# Side-chain edits to a minibinder against a YbaB/EbfC family protein

The target was a YbaB/EbfC family DNA-binding protein from Streptosporangiaceae, or possibly one domain of it. Its site was mostly helical, with some loop and strand, and mixed hydrophobic and charged side chains.

Target sequence: MGDAPEARGKEQPVYNLDADPANWREGDLERDAERAAKIMAWVEEARDELESIVGEGEAGEGQIKVTTTADGLVRDVVVTRRAMRLDSRTLAEQLLLAVGRAQDDAERRGRAMLDEALGEVLPPGTLDLGVVEEEQGRLLRLFERP

Starting design, a 71-residue minibinder with two helices: MSKAIKAIYEKAEETAEEQYEMLMDALDEFLDDPDLSEEEKEEAEKRVDKLVNRIKRTVFFFMVLGILLLN

Predicted structure:
């Protein structure tokens, strides 16, 4: 477990893991309460839609098929009898390729869903997935430091 | 809130490890092939690790998104 932020003195004011989440958003008033309720309803609906996402990937000329959840967890792996004739090296390579393709597909479907849903509840430019990815990366590096 | 983020990260680690074991089990016969060099075996393990780490990153992505939207 690492704990050595690389940023200069800004580490403390902007992306402190102990930072109050309100620092990322404006303070809440009655008007903001309506917007918060709308966002919360969107989050619940998005979770339901994400649960319906199945990532699909194929390899081995269609003889190896993999499905994943929206999170990229492998759900099903189907390998045909024809694919089992591949040597071990090729079979392993094609299986892992199919998994990666299924994860790619799940990511594309999830991103498209989130982009559409966010556009319905947030003004353009208020929050985009790139900002979320940057914050995600910063937090992951904090927990995964060698 | 940092306690909640840490708990979610640790749960994602647990899920990733379960997926790693599942994928490595599926590759068991490939990894036991005596014609493979140690380098080839290590490369397969690295590929599995990379795929599993995507799961962890994706789970964490949705967690961060939820936090930003709720606040």

All structures and binding effects were computed rather than measured, and may be mistaken. Each step applied a pair of binder edits to the working design, the best one so far.

## Step 1: F61Y and L70M

In the binder's second helix, Phe61 lay against target Leu129, Val132, Glu133 and Gln136, while Leu70 had no stable partner. The variant's predicted binding was weaker than the working design's. Tyr61 retained only target Val132, Met70 reached target Ile39, and the binder shifted, losing contacts with target Glu144. The added hydroxyl may have fitted poorly, though the edits were not tested separately.

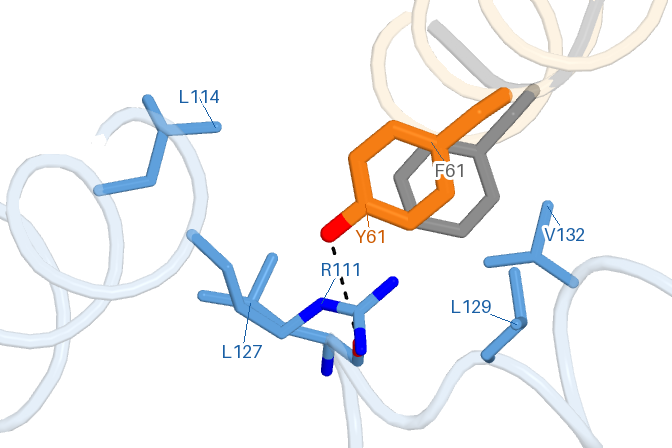
F61Y near target Leu129 and Val132, with the earlier binder overlaid on the new pose (old side chain gray, new orange, target residues blue). Throughout, dashed lines are the polar contacts of just the one model drawn; some don't hold up in repeat predictions, and the text doesn't count them.

## Step 2: R47F and L69Y

Binder Arg47 hydrogen-bonded to the backbone of target Glu93 and rested on Leu96; binder Leu69 touched target Trp42 and Leu127. The predicted consequence for complex formation was a large loss. No reliable pose emerged. Phenylalanine cannot supply that hydrogen bond, and tyrosine may have crowded the leucine's site.

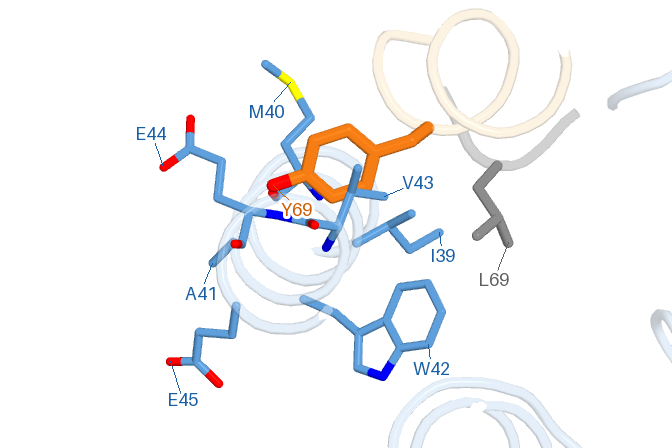
L69Y overlaid on the earlier pose, near target Ile39, Trp42 and Val43.

## Step 3: Y9V and A26S

In the binder's first helix, Tyr9 covered target Leu140, Phe143 and Glu144, and Ala26 grazed target Leu95. This form was predicted to grip the target far less tightly. Its placement was uncertain. Valine probably could not span the ring's patch, and both new residues favor helices less.

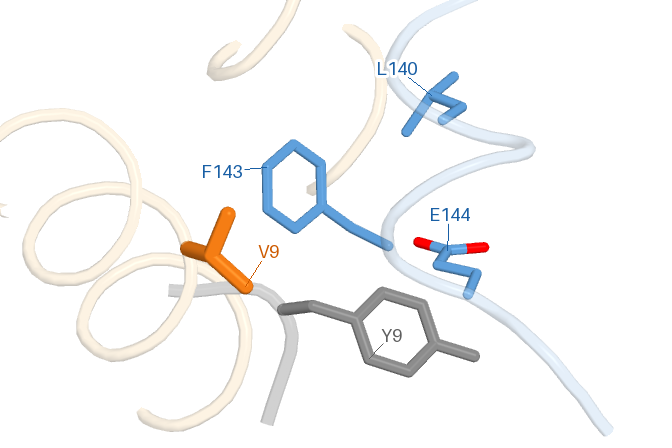
Y9V beside target Leu140, Phe143 and Glu144.

## Step 4: Q19Y and R47K

Binder Gln19 touched target Leu73 and hydrogen-bonded to the Val74 backbone, while binder Arg47 engaged target Glu93 and Leu96. In the prediction, the pair severely impaired binding. The complex could not be modelled with confidence. Tyrosine lacks glutamine's amide, and lysine keeps arginine's charge but not its reach; either could have mattered.

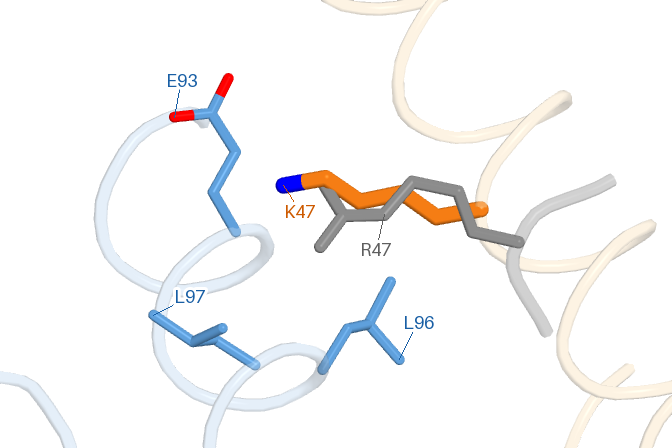
R47K overlaid on the earlier pose, near target Glu93, Leu96 and Leu97.

## Step 5: K6I and E40A

Binder Lys6 leaned on target Phe143, and binder Glu40 formed a salt bridge with target Arg89. The edits were predicted to be highly detrimental relative to the working design. No dependable arrangement was found. Alanine cannot pair with arginine, which offered one plausible cause.

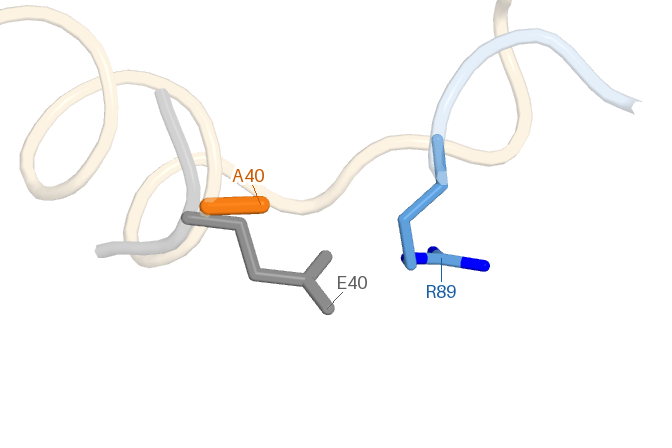
E40A overlaid on the earlier pose, opposite target Arg89.

## Step 6: Q19W and R57T

Binder Gln19 bonded to the target's Val74 backbone; binder Arg57 touched target Leu140 and made a backbone hydrogen bond with Gln136. Computed binding was much weaker than the working design's. The pose was left undetermined. Tryptophan may have been too bulky against the target loop, and threonine too short to replace arginine.

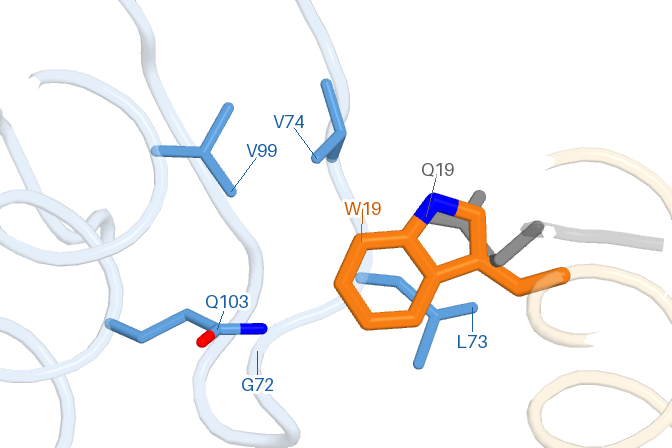
Q19W overlaid on the earlier pose, near target Gly72, Leu73 and Val74.

## Step 7: F62A and L69I

Binder Phe62 sat against target Leu50 and Leu114, and binder Leu69 against target Trp42 and Leu127. The modelled effect on complex formation was a loss. Ala62 made no lasting contact, while Ile69 kept target Trp42 and exchanged Leu127 for Leu118. Alanine probably left unfilled space, though isoleucine may have shared the cost.

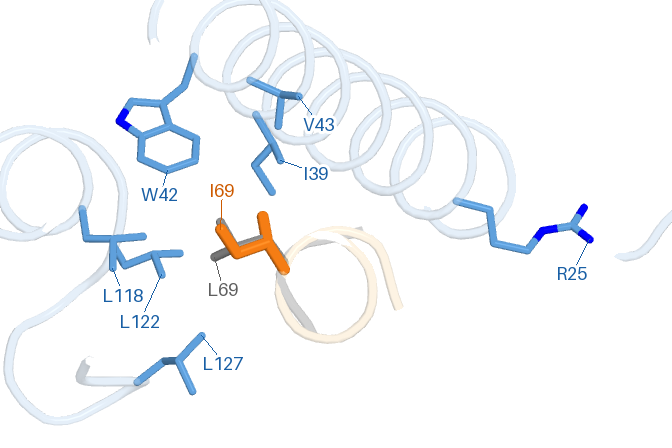
L69I among target Trp42, Leu118 and Leu127.

## Step 8: Q19N and L69I

Binder Gln19 engaged target Leu73 and Val74, and binder Leu69 met target Trp42 and Leu127. This form was expected to hold the target less tightly. Asn19 preserved both the packing and the hydrogen bond, Ile69 again traded target Leu127 for Leu118, and binder Leu65 also reached Leu118. An amide apparently sufficed to keep the pose, and the recurrence of L69I cast suspicion on that edit without isolating it.

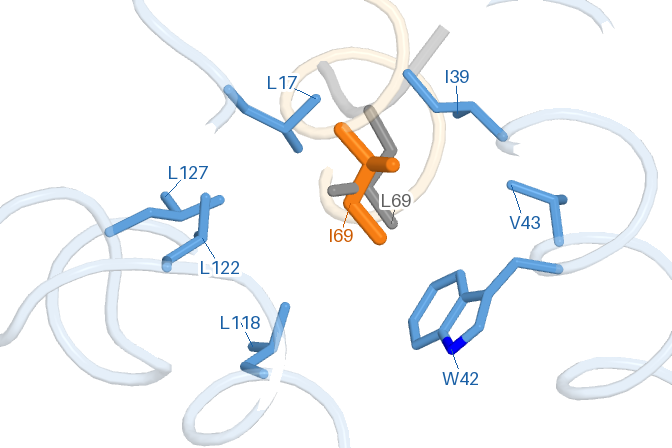
L69I near target Trp42, Val43, Leu118 and Leu127.

## Step 9: Y9Q and L68V

Binder Tyr9 spanned target Leu140, Phe143 and Glu144; binder Leu68 touched target Leu127 and Val132. Together the edits were predicted to impair binding. Gln9 kept only target Phe143, Val68 kept only target Leu127, and the salt bridge from binder Lys56 to target Glu144 disappeared. Both smaller side chains seemed to cover too little surface.

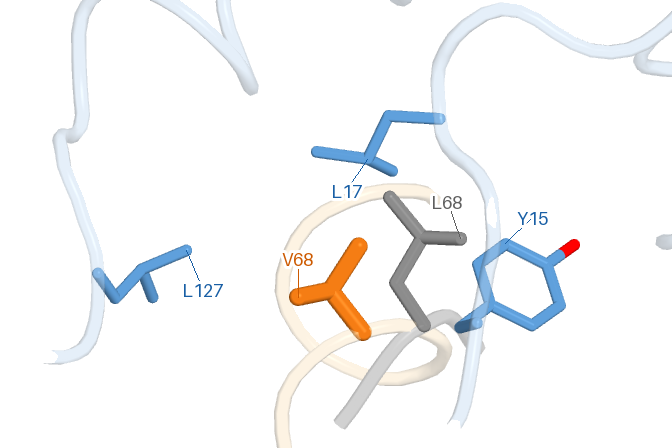
L68V near target Tyr15, Leu17 and Leu127, with the earlier binder overlaid on the new pose.

## Step 10: E40L and K56Y

Binder Glu40 and Lys56 formed salt bridges with target Arg89 and Glu144, respectively. The pair was computed to be very harmful to binding. No trustworthy pose resulted. Neutral replacements presumably deprived both target charges of their partners.

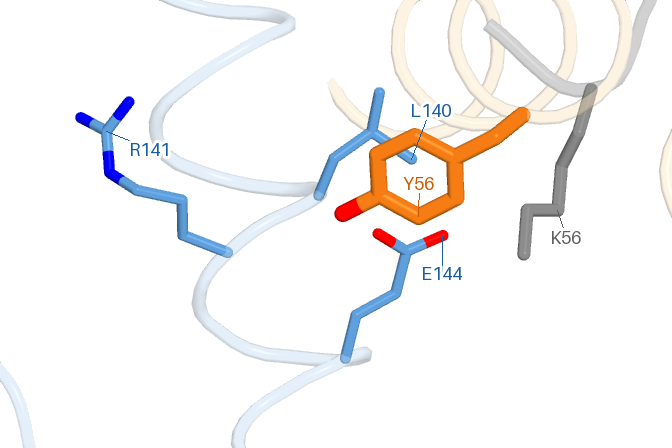
K56Y overlaid on the earlier pose, near target Leu140, Arg141 and Glu144.

## Step 11: L36I and R57I

Leu36, in the loop between the binder's helices, touched target Arg89; binder Arg57 met target Gln136 and Leu140. Predicted binding fell far below that of the working design. The binder could not be placed reliably. Like threonine, isoleucine is uncharged and branches near the backbone, so position 57 may have needed a long, basic side chain.

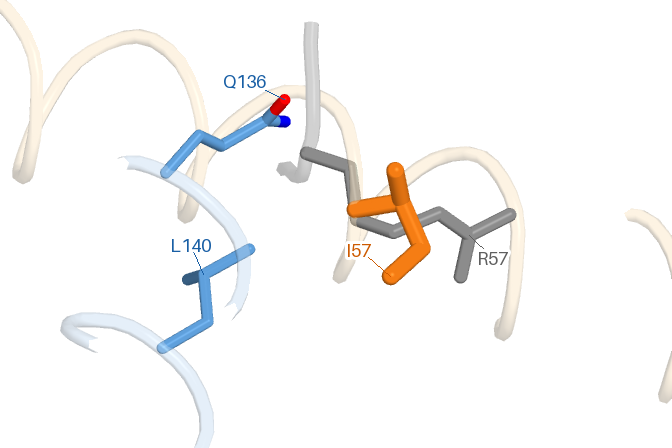
R57I overlaid on the earlier pose, beside target Gln136 and Leu140.

## Step 12: F62R and G66F

Binder Phe62 rested on target Leu50 and Leu114, while Gly66, a helical turn later, had no stable contact. The predicted consequence for complex formation was a large gain, and both edits entered the working design. Arg62 retained target Leu50 and formed a salt bridge with Asp71, while Phe66 settled against target Trp42 and Val43. Binder Leu65, Leu68 and Leu69 gained contacts too.

Unlike alanine, arginine could offer a hydrocarbon stem to the leucine and a charged tip to the aspartate. Phenylalanine probably filled space that glycine had left empty and steadied the helix. The share of each edit remained unknown.

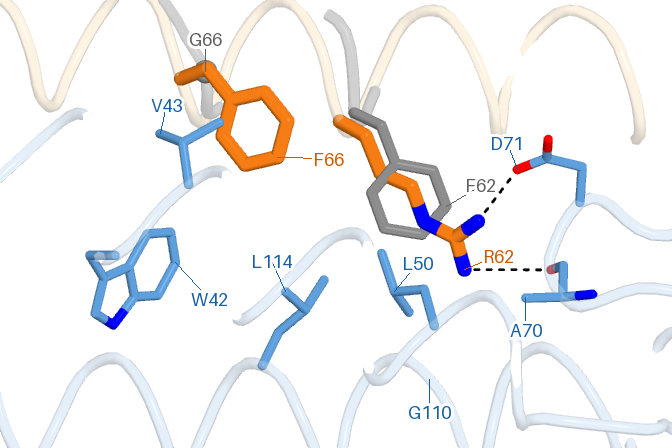
F62R and G66F among target Trp42, Val43, Leu50 and Asp71.

## Step 13: F30Y and L51Q

Binder Phe30 contacted target Met84, Leu91 and Ala92; binder Leu51 lay on target Leu96, Val99 and Gln103. This form was modelled as gripping less tightly, so neither edit was kept. Tyr30 touched target Ser88 instead. Gln51 kept target Val99 and the backbone bond with Gln103, but replaced packing on Leu96 with a hydrogen bond to its backbone. That bond may not have repaid the lost hydrophobic contact.

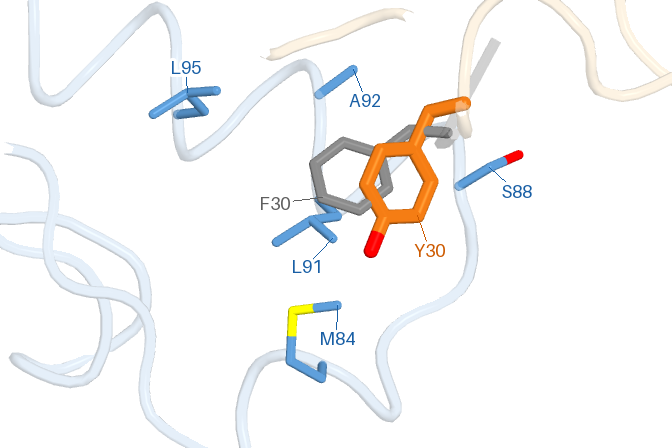
F30Y near target Met84, Ser88, Leu91 and Ala92.

## Step 14: A26I and F61R

Binder Ala26 had no persistent partner, and binder Phe61 lay on target Leu129, Val132, Glu133 and Gln136. The edits were predicted to improve binding, and both joined the working design. Ile26 reached Val77 on a target strand. Arg61 kept only target Gln136, making a backbone hydrogen bond with it as binder Arg57 lost its own. Binder Phe66 and Leu70 gained target Ala46 and Val43, respectively. Added hydrophobic packing may have helped, and arginine may have suited this acidic stretch better than either aromatic residue.

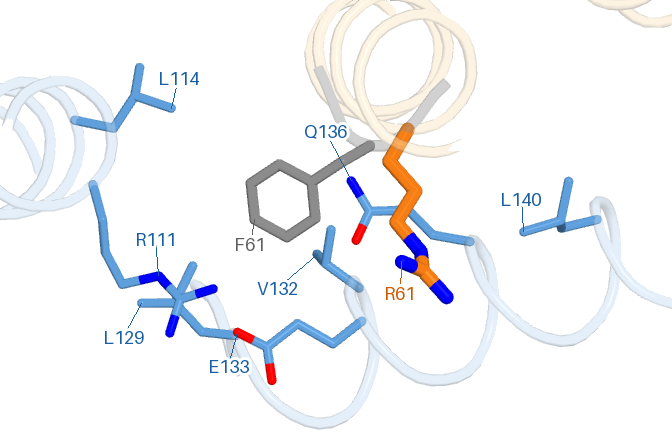
F61R near target Leu129, Val132, Glu133 and Gln136.

## Step 15: Q19F and F30Y

Binder Gln19 still bonded to the target's Val74 backbone. Binder Phe30 now touched target Met84, Leu91, Ala92 and Leu95, with a backbone hydrogen bond to Ser88. The pair was predicted to be strongly detrimental. No credible pose was obtained, as with the earlier aromatic residues at position 19, suggesting that the missing amide mattered.

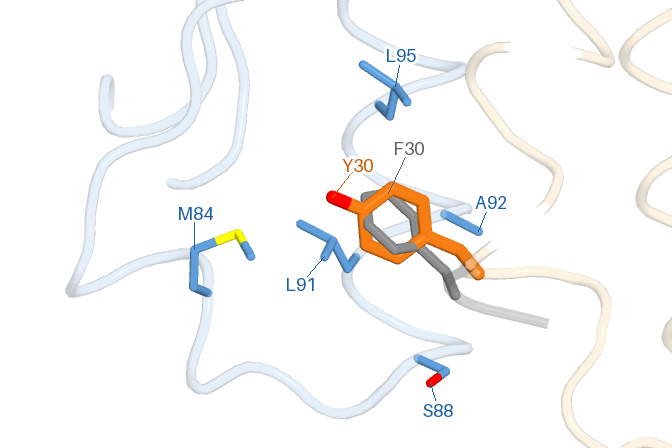
F30Y beside target Met84, Leu91, Ala92 and Leu95.

## Step 16: F30Y and L68M

Binder Phe30 occupied the target patch around Met84 and Leu91, and binder Leu68 now touched target Glu135. Predicted binding was on par with the working design, which stayed unchanged. Tyr30 lost target Ala92 but kept the ring's other contacts, and Met68 added target Val132. Both replacements apparently preserved enough size and hydrophobicity.

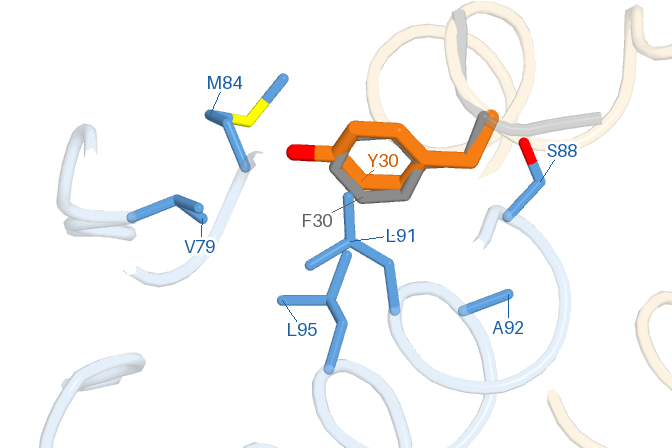
F30Y near target Val79, Met84, Leu91 and Leu95.

## Step 17: K3E and F30Y

Binder Lys3 had no regular target contact, while binder Phe30 sat in the same patch. The computed effect on complex formation was negligible, and neither edit was adopted. Glu3 also stayed clear of the target, and Tyr30 behaved as in step 16. F30Y therefore seemed tolerated, pointing to Q19F in step 15 and, less firmly because the working design differed, to L51Q in step 13.

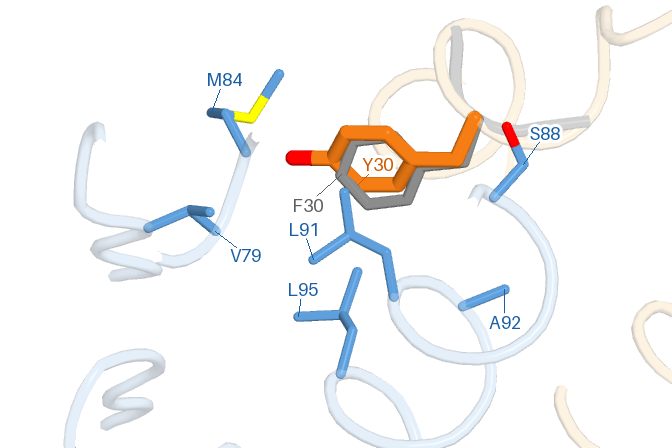
F30Y among target Met84, Ser88, Leu91 and Leu95.

## Step 18: Q19M and F30M

Binder Gln19 engaged target Leu73 and Val74, and binder Phe30 the patch from target Met84 to Leu95. This form was predicted to hold the target far more loosely and was not kept. Its pose was unresolved. Methionine approximates glutamine's size without its amide, suggesting that bulk alone did not explain the position 19 results, although losing the ring at position 30 may also have contributed.

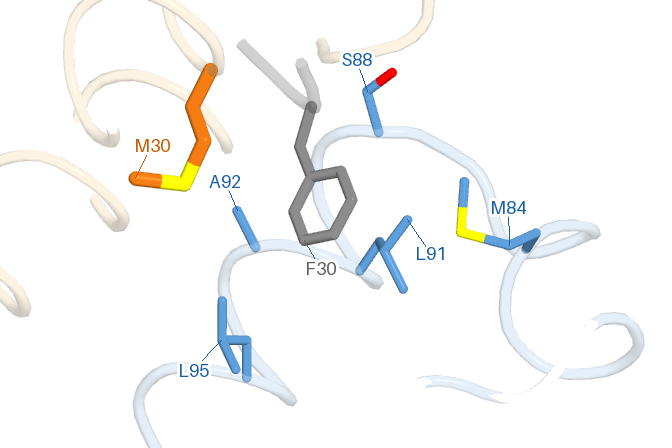
F30M overlaid on the earlier pose, near target Met84, Leu91 and Leu95.

## The final design

The best design came from step 14 and carried A26I, F61R, F62R and G66F. Its predicted binding was far stronger than the starting design's, and its interface was modelled with confidence.

Final sequence: MSKAIKAIYEKAEETAEEQYEMLMDILDEFLDDPDLSEEEKEEAEKRVDKLVNRIKRTVFRRMVLFILLLN

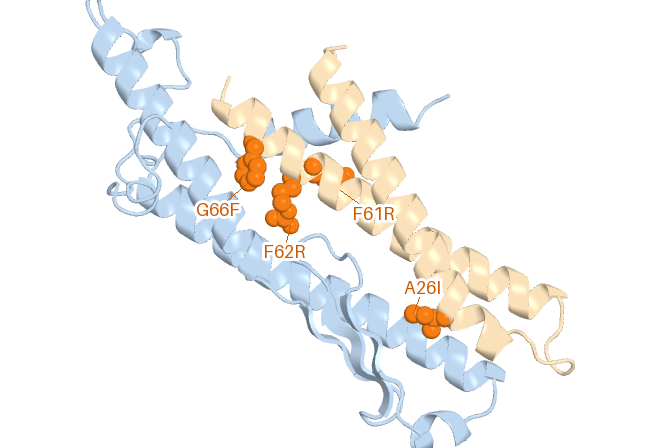
The final complex, with the target pale blue, the binder pale orange and side chains differing from the start as orange spheres.

## What the target wanted from a binder

Since edits came in pairs, preferences at single positions were inferences. The predictions favored broad hydrophobic coverage: binder Tyr9 on target Leu140 and Phe143, Ile26 on target Val77, an aromatic residue at binder position 30 near target Met84 and Leu91, Leu51 on target Leu96 and Val99, and Phe66 and Leu69 around target Trp42, Val43 and Ala46.

They also favored well-matched polar groups: the binder's Gln19 amide at the target's Val74 backbone, Glu40 opposite target Arg89, and binder arginines at 47, 57, 61 and 62. In the final model these arginines met target Leu96, Glu144, Gln136 and Asp71, respectively. Binder Arg54, never edited, paired with target Asp104 and Glu107.

The predictions disfavored variants that removed the amide at binder position 19, neutralized salt bridges, shortened side chains at 9, 62 or 68, made position 51 polar, or replaced Arg47, Arg57 or Leu69.